A phenylalanine on one of the target's helices stands out at this site, a broad aromatic ring among leucines, methionines and charged side chains. The target is a bacterial SEL1-like repeat protein, or possibly one domain of it, and the binder is a nanobody.

Target sequence: MRTSIVVISCVLLSANAALAQDCKDGLAAYATEDYPKAVTIFQPLAAKGDDCAQYQLGEMYMQGKGVPQDKARALELFKKAAAQGNQKAKLMAGFLERK

Starting nanobody: QVKLEESGGGLVQAGRSLRLSCAASEHNFSNYHAGWFRQAPGKERESVAVILSSGGLTSYADSVKGRFTISRDNAKKTLYLQMNSLKPEDTAVYYCAALDRLGSYDVSWGQGTQVTVSS

Computed backbone of the complex, before any changes:
């Protein structure tokens, strides 16, 4: 089945990258403006509850870097990171809620 | 980690104005979102105003909208808060804060400057 093979390959590749990497790896990609790579690193970390990655991915959605701009998605990510005590995310969630 | 130093606080009569300044120590201040926060005795620290690193987008607490203006000068690495039409309710210690978007540090805080508004 064509679709299953493609999905499995993408999932396996993403899972391997996530297991080998942390938030600092995503930040390094971001610093070189490799936004697609930064998203690839931050997405699985954010899904696992990494508050640093949730904050950084939220910034990327807010600004539309490596992903289409989505302030609602950014706010959701900032709230998740803020719930874990991430002070930067708490400030950014407040900023987006106030307009 | 950026070091922040506030100035411009003091005792002022209600209805008057003050301008707070916050000097930042880092060359990369333009990468920071920045803000002013305040804390009255026995109360939680509250956000007063925030300005994004680009300098174009701002957010204000409802209690200060129309009276306070946040601004930044990235070339001088300085954050400002213009406080007009001051009220006794504005009495607090005012802190500047810098949010390092790209760094590993959470939020950097200044030492605070006292603002006291008398009737």
């Amino acid at each position: 089945m064509r679709t299953s093979i493609v999905v499995i390959s993408c999932v396996l590749l993403s899972a391997n990258a996530a297991l080998a990497q942390d938030c600092k790896d995503g930040l390094a990609a971001y610093a070189t403006e490799d936004y697609p790579k930064a998203v690839t690193i931050f997405q699985p970390l954010a899904a696992k509850g990494d508050d640093c990655a949730q904050y950084q991915l939220g910034e990327m959605y807010m600004q539309g870097k490596g992903v289409p701009q989505d302030k609602a998605r950014a706010l959701e990510l900032f709230k998740k990171a803020a719930a874990q005590g991430n002070q930067k995310a708490k400030l950014m969630a407040g900023f987006l809620e106030r307009k | 980690q950026v070091k922040l130093e506030e100035s411009g606080g003091g005792l002022v009569q209600a209805g008057r104005s003050l301008r707070l300044s916050c000097a930042a120590s880092e060359h990369n201040f333009s990468n920071y979102h920045a803000g002013w926060f305040r804390q009255a005795p026995g109360k939680e620290r509250e956000s007063v105003a925030v300005i994004l690193s680009s300098g174009g987008l701002t957010s204000y607490a409802d209690s200060v909208k129309g009276r306070f203006t946040i601004s930044r000068d990235n070339a001088k690495k300085t954050l400002y808060l213009q406080m007009n039409s001051l009220k006794p309710e504005d009495t607090a210690v005012y802190y500047c804060a810098a949010l390092d978007r790209l760094g590993s540090y959470d939020v950097s805080w200044g030492q605070g400057t006292q603002v006291t508004v008398s009737s």

Residues are numbered sequentially along each chain, not by an antibody scheme. All structures and binding effects here are computed predictions, not experimental measurements.

That phenylalanine is the target's F95, and the nanobody starts by covering it with V50, L52 and S59 of CDR2. CDR3 lies along the target's Q87, K88, L91 and M92 and reaches Y30, while H33 of CDR1 hydrogen-bonds to the target's E59. Each mutant is built on and compared with the reference, the best design so far. Swaps always name nanobody residues.

## Mutant 1: L99F

L99F, in CDR3, is predicted to strengthen binding by a large margin. The leucine rests against the target's K88, L91 and M92; phenylalanine keeps these neighbors and also reaches Y55. The larger ring probably fills this mostly nonpolar patch more completely. In CDR2, L52 now meets the target's M92, and T58 gains a backbone hydrogen bond to the target's K99. This mutant becomes the reference.

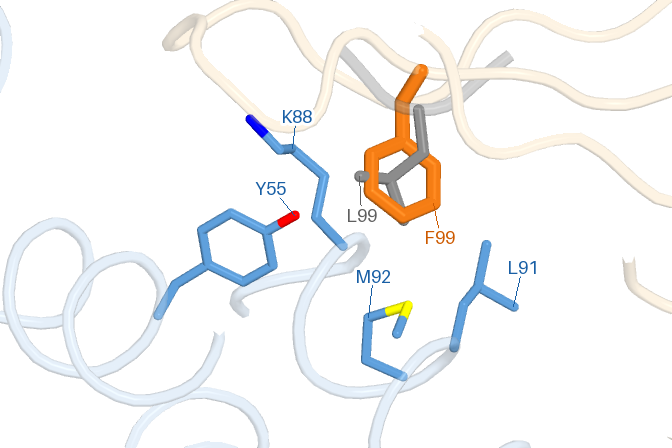
L99F with target Y55, K88, L91 and M92, showing the old side chain in gray, the new one in orange and target residues in blue. Only one of the repeated predictions is pictured each time, with dashes for its possible hydrogen bonds; the text goes by what most predictions agree on, which may be fewer bonds.

## Mutant 2: L102F

With L102F, also in CDR3, predicted binding is essentially unchanged. Leucine and phenylalanine both lie against the target's Y30, and the ring finds no further partner in this loop setting. The reference keeps its leucine.

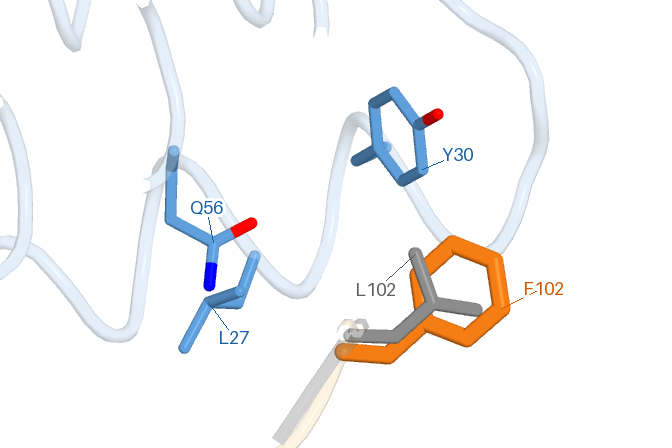
L102F beside target L27, Y30 and Q56.

## Mutant 3: S59G

The CDR2 swap S59G is expected to hurt. Serine sits against the target's F95, whereas glycine only grazes F95 and R98. Removing the side chain likely leaves the ring less well covered and may also loosen the strand. The swap is dropped.

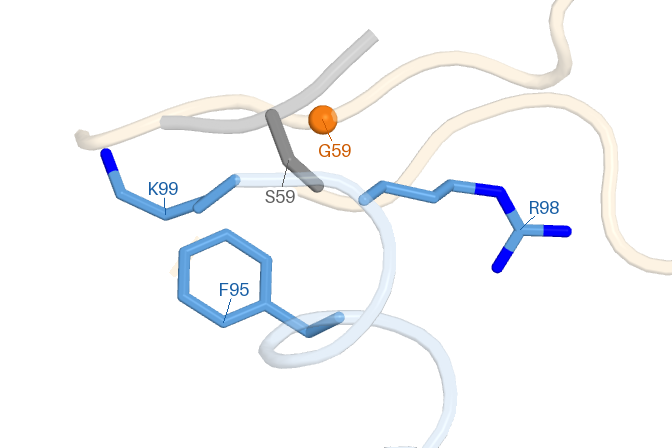
S59G near target F95, R98 and K99.

## Mutant 4: V107I

V107I, in CDR3, outperforms the reference in silico. Isoleucine touches the same target residues as valine, namely Q87, K88 and L91, and the nanobody's V50 gains a contact with L91. The extra carbon plausibly gives a snugger fit against the leucine and the aliphatic parts of the two polar side chains. I107 is carried forward.

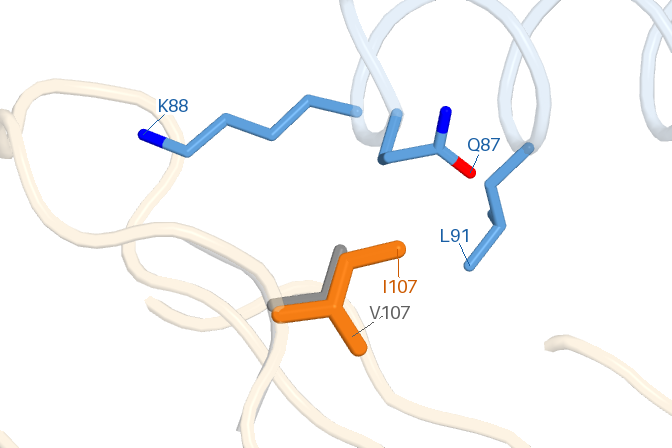
V107I against target Q87, K88 and L91.

## Mutant 5: S59L

S59L is neither favored nor disfavored by the calculation. Serine contacts the target's F95 and R98, while leucine contacts F95 and M62, and the nanobody settles into a shifted pose. Framework residues F37 and S47 now meet F95, and L52 reaches the target's Q63. In exchange, H33 leaves the target's M92 and S47 loses its hydrogen bonds to R98. Gains and losses appear to cancel, and serine stays.

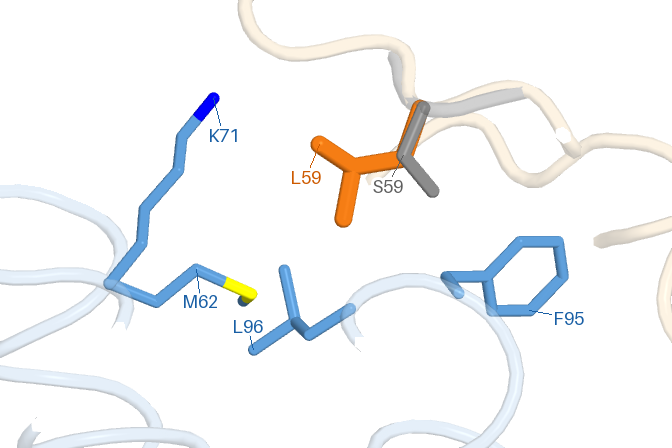
S59L with target M62, K71, F95 and L96, the old binder laid onto the new pose.

## Mutant 6: L52D and D106S

Together, L52D in CDR2 and D106S in CDR3 are predicted to weaken binding severely. L52 lies among the target's M62, M92 and F95, and D106 against Q87; neither replacement holds a lasting contact. The backbone hydrogen bonds from S47 to the target's R98 and from T58 to K99 disappear, as does the contact of V50 with L91. A carboxylate facing methionines and an aromatic ring is the likelier culprit, but neither swap is tested alone. Both are discarded.

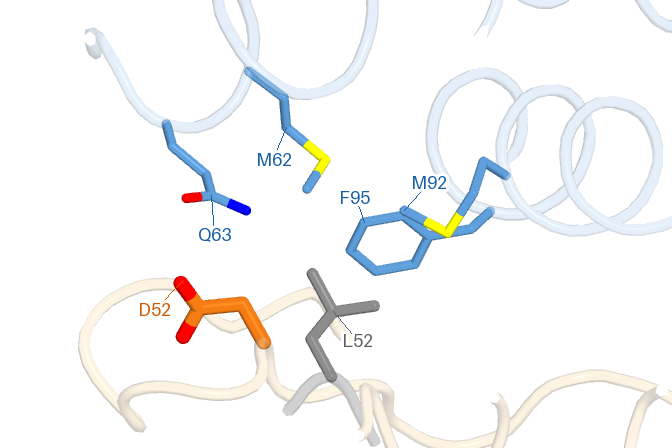
L52D facing target M62, Q63, M92 and F95.

## Mutant 7: L57D

Predicted binding is improved by L57D in CDR2. The leucine only brushes the target's F95, whereas aspartate forms a salt bridge with the target's K99. Trading an underused hydrophobic side chain for a charge pair seems to outweigh the loss of the backbone hydrogen bond between S47 and the target's R98. D57 joins the reference.

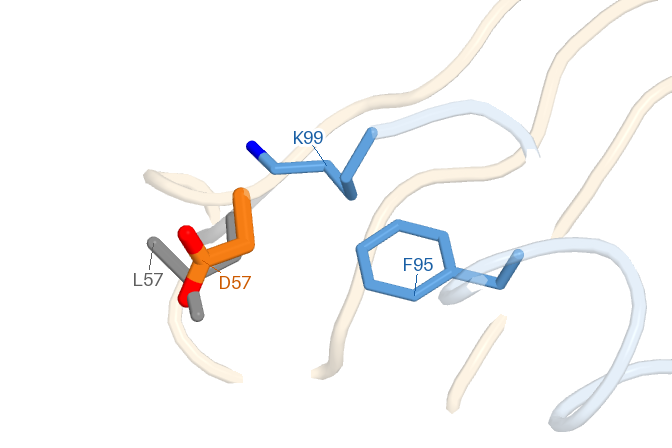
L57D next to target F95 and K99.

## Mutant 8: T58S and L102F

Combining T58S in CDR2 with L102F leaves predicted binding about where it is. Serine preserves the backbone hydrogen bond to the target's K99, and F102 again touches only Y30, as leucine does. New contacts appear from D57 to the target's F95, from S59 to K99 and from R101 to E59, without evident benefit. Neither swap is kept.

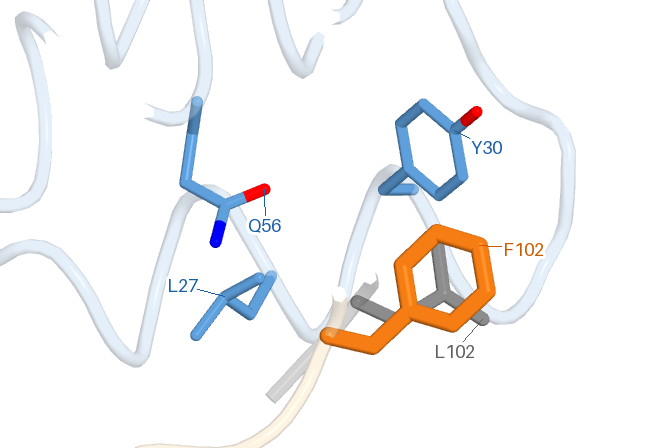
L102F with target L27, Y30 and Q56.

## Mutant 9: L52F and T58I

The CDR2 pair L52F and T58I is strongly disfavored by the calculation. Phenylalanine keeps the target's M92 and F95 but loses M62, and isoleucine gives up the backbone hydrogen bond to K99, hardly reaching that residue. V50 also parts from the target's L91, and F99 from Y55. A new salt bridge between D57 and the target's K71 does not compensate. The added bulk may prevent CDR2 from seating properly, though the blame cannot be divided between the swaps. The reference stands.

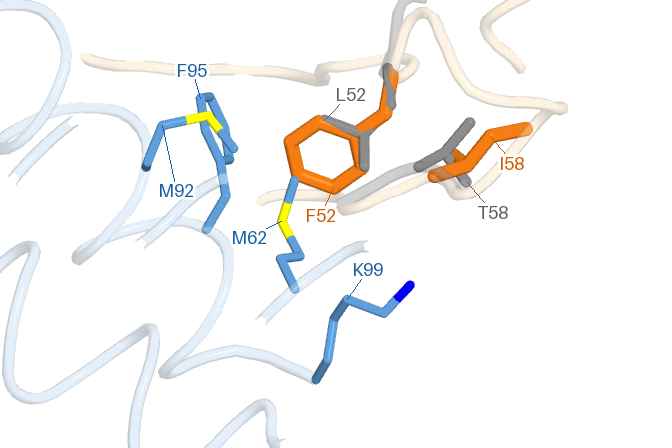
L52F and T58I with target M62, M92, F95 and K99.

## Mutant 10: T58V and S59T

T58V with S59T performs on a par with the reference in silico. Valine loses the backbone hydrogen bond to the target's K99 and only skims F95 and K99. Threonine at 59 extends the serine's contact with F95 to R98 and K99, and D57 also meets F95. Either this packing offsets the missing bond or the bond is worth little. The pair is not adopted.

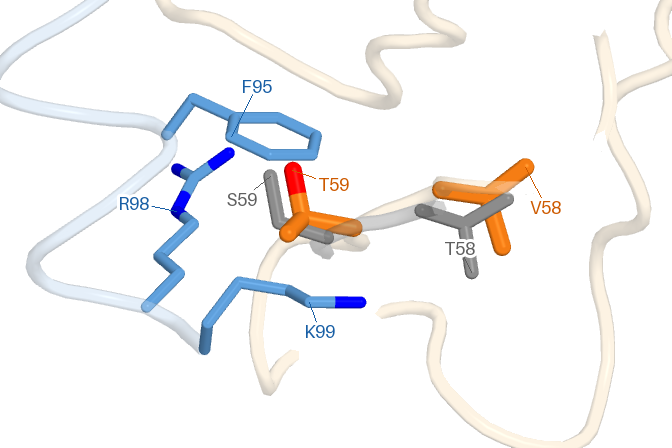
S59T and T58V alongside target F95, R98 and K99.

## Mutant 11: V50I

V50I, in CDR2, is expected to make little difference. Valine touches the target's L91 and F95, and isoleucine only F95. Farther off, R101 gains hydrogen bonds with the target's Y30 and Q56, the latter through backbone. The position seems to tolerate an extra carbon without profiting from it, so valine remains.

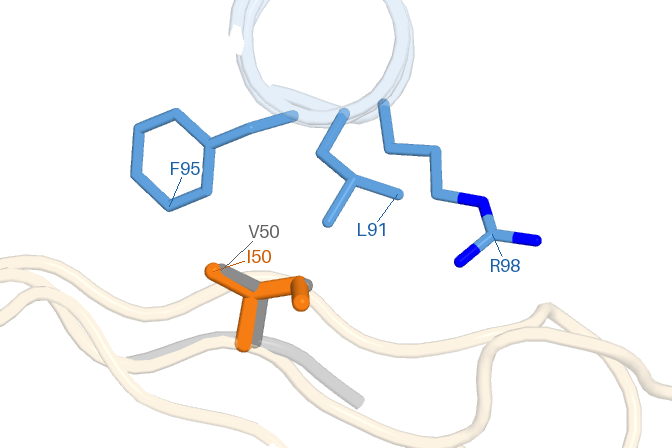
V50I near target L91, F95 and R98.

## Mutant 12: T58I and R101K

Predicted binding is reduced when T58I is paired with R101K in CDR3. Isoleucine again forfeits the backbone hydrogen bond to the target's K99, and lysine, like arginine, leaves a positive charge near the target's K65. D57 gains the target's F95 while F99 loses Y55. Both mutants containing T58I fall behind, which casts suspicion on it, but each has a second swap. Neither change is retained.

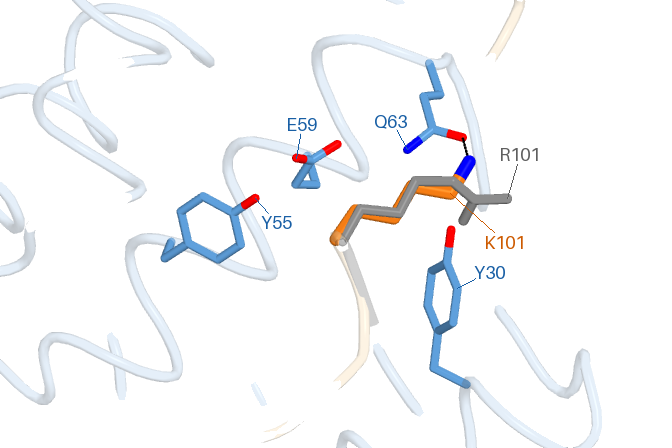
R101K with target Y30, Y55, E59 and Q63.

## Mutant 13: F99Y

F99Y underperforms in silico. Tyrosine keeps the phenylalanine's contacts with the target's K88, L91 and M92 but not Y55, and V50 loses L91. The added hydroxyl gains no hydrogen bond, so it may be crowded or costly to strip of water in this nonpolar patch. Phenylalanine stays.

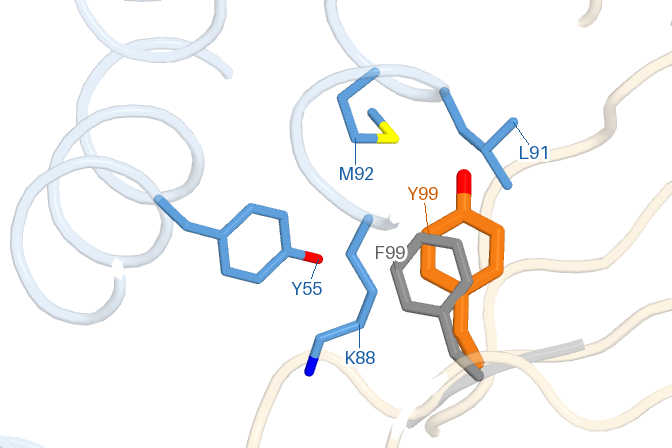
F99Y among target Y55, K88, L91 and M92.

## Mutant 14: R101P and L102F

The adjacent CDR3 swaps R101P and L102F are expected to help. Proline removes the positive charge near the target's K65 and lies against E59, while its backbone hydrogen-bonds with Y55 and Q56. Where L102 touches only the target's Y30, F102 now nestles among L27, Y30, Q56, E59, M60 and Q63. F99 loses the target's Y55, yet the mutant becomes the reference.

Since L102F is neutral with arginine beside it, proline may shape the loop so that the ring can enter this pocket. R101P is never tested alone, so how much it needs the phenylalanine is unknown.

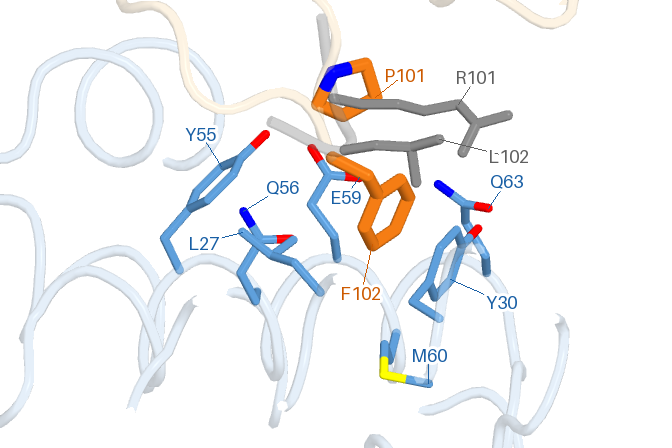
L102F and R101P with target L27, Y30, Y55, Q56, E59, M60 and Q63.

## Mutant 15: L52I

L52I has no appreciable effect on predicted binding. Leucine spans the target's M62, M92 and F95, while isoleucine holds only F95, and D57 adds packing against K99. The methionine contacts thus look dispensable when an aliphatic side chain of the same size still covers the ring. Leucine is retained.

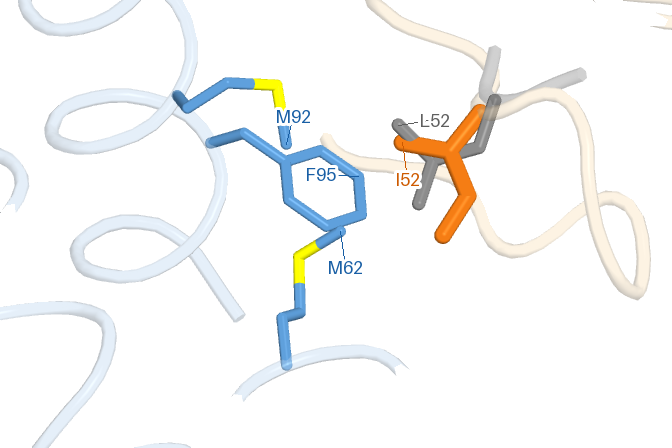
L52I beside target M62, M92 and F95.

## Mutant 16: H33A

H33A, in CDR1, is predicted to weaken binding. Histidine hydrogen-bonds to the target's E59 and leans on M92, and alanine is too short to sustain either contact. The loss may reflect the bond, the packing or both. The reference keeps H33.

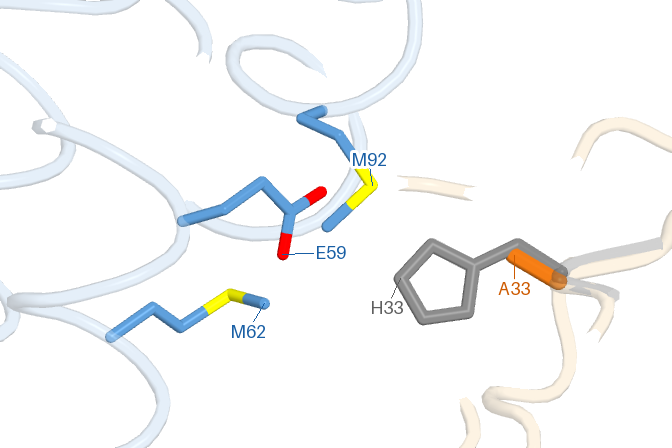
H33A opposite target E59, M62 and M92.

## Mutant 17: H33R and F99I

H33R combined with F99I underperforms by a wide margin in silico. Arginine turns the hydrogen bond with the target's E59 into a salt bridge and still touches M92. Isoleucine keeps only the target's K88, giving up L91 and M92, and L52 loses M92 as well. Lost hydrophobic packing is a plausible cause, consistent with the advantage of phenylalanine over leucine at 99, although the long arginine may contribute. Both swaps are rejected.

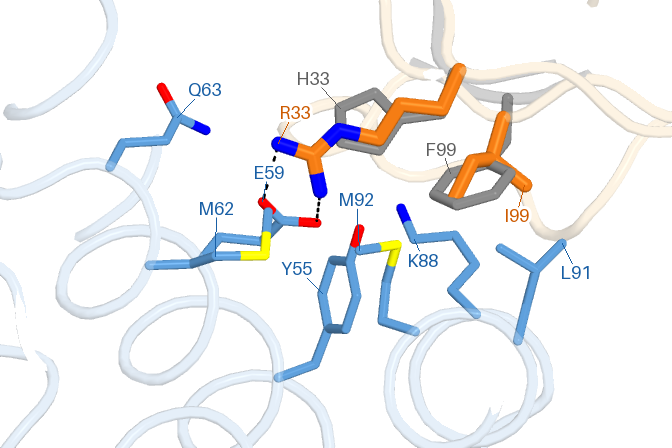
F99I and H33R with target Y55, E59, M62, Q63, K88, L91 and M92.

## The resulting design

The best design overall is mutant 14, carrying L57D, L99F, R101P, L102F and V107I. It is predicted to bind far better than the starting nanobody, and its interface is modelled with confidence.

Final nanobody: QVKLEESGGGLVQAGRSLRLSCAASEHNFSNYHAGWFRQAPGKERESVAVILSSGGDTSYADSVKGRFTISRDNAKKTLYLQMNSLKPEDTAVYYCAAFDPFGSYDISWGQGTQVTVSS

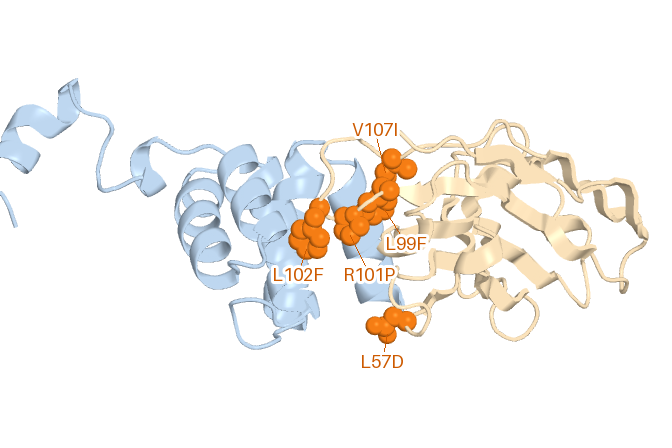
The whole final complex, with the target in pale blue, the nanobody in pale orange and side chains that differ from the start as orange spheres.

## What the target wants

The predictions favor a hydrophobic center over the target's K88, L91 and M92. Phenylalanine at nanobody position 99 serves better than leucine or tyrosine, and isoleucine at 107 better than valine. Framework F37 adds packing on L91, and the backbones of D100, G103 and Y105 hydrogen-bond to K88.

Around the target's F95, they favor medium-sized aliphatic side chains: valine or isoleucine at 50, and leucine or isoleucine at 52. Polar contacts flank this center, with aspartate at 57 facing the target's K99 and histidine at 33 facing E59. Proline at 101 together with phenylalanine at 102 extends the interface into the pocket around the target's Y30.

The calculations argue against glycine at 59, alanine at 33 and tyrosine at 99. Aspartate or phenylalanine at 52, isoleucine at 58 and isoleucine at 99 also look risky, although that evidence comes only from paired swaps.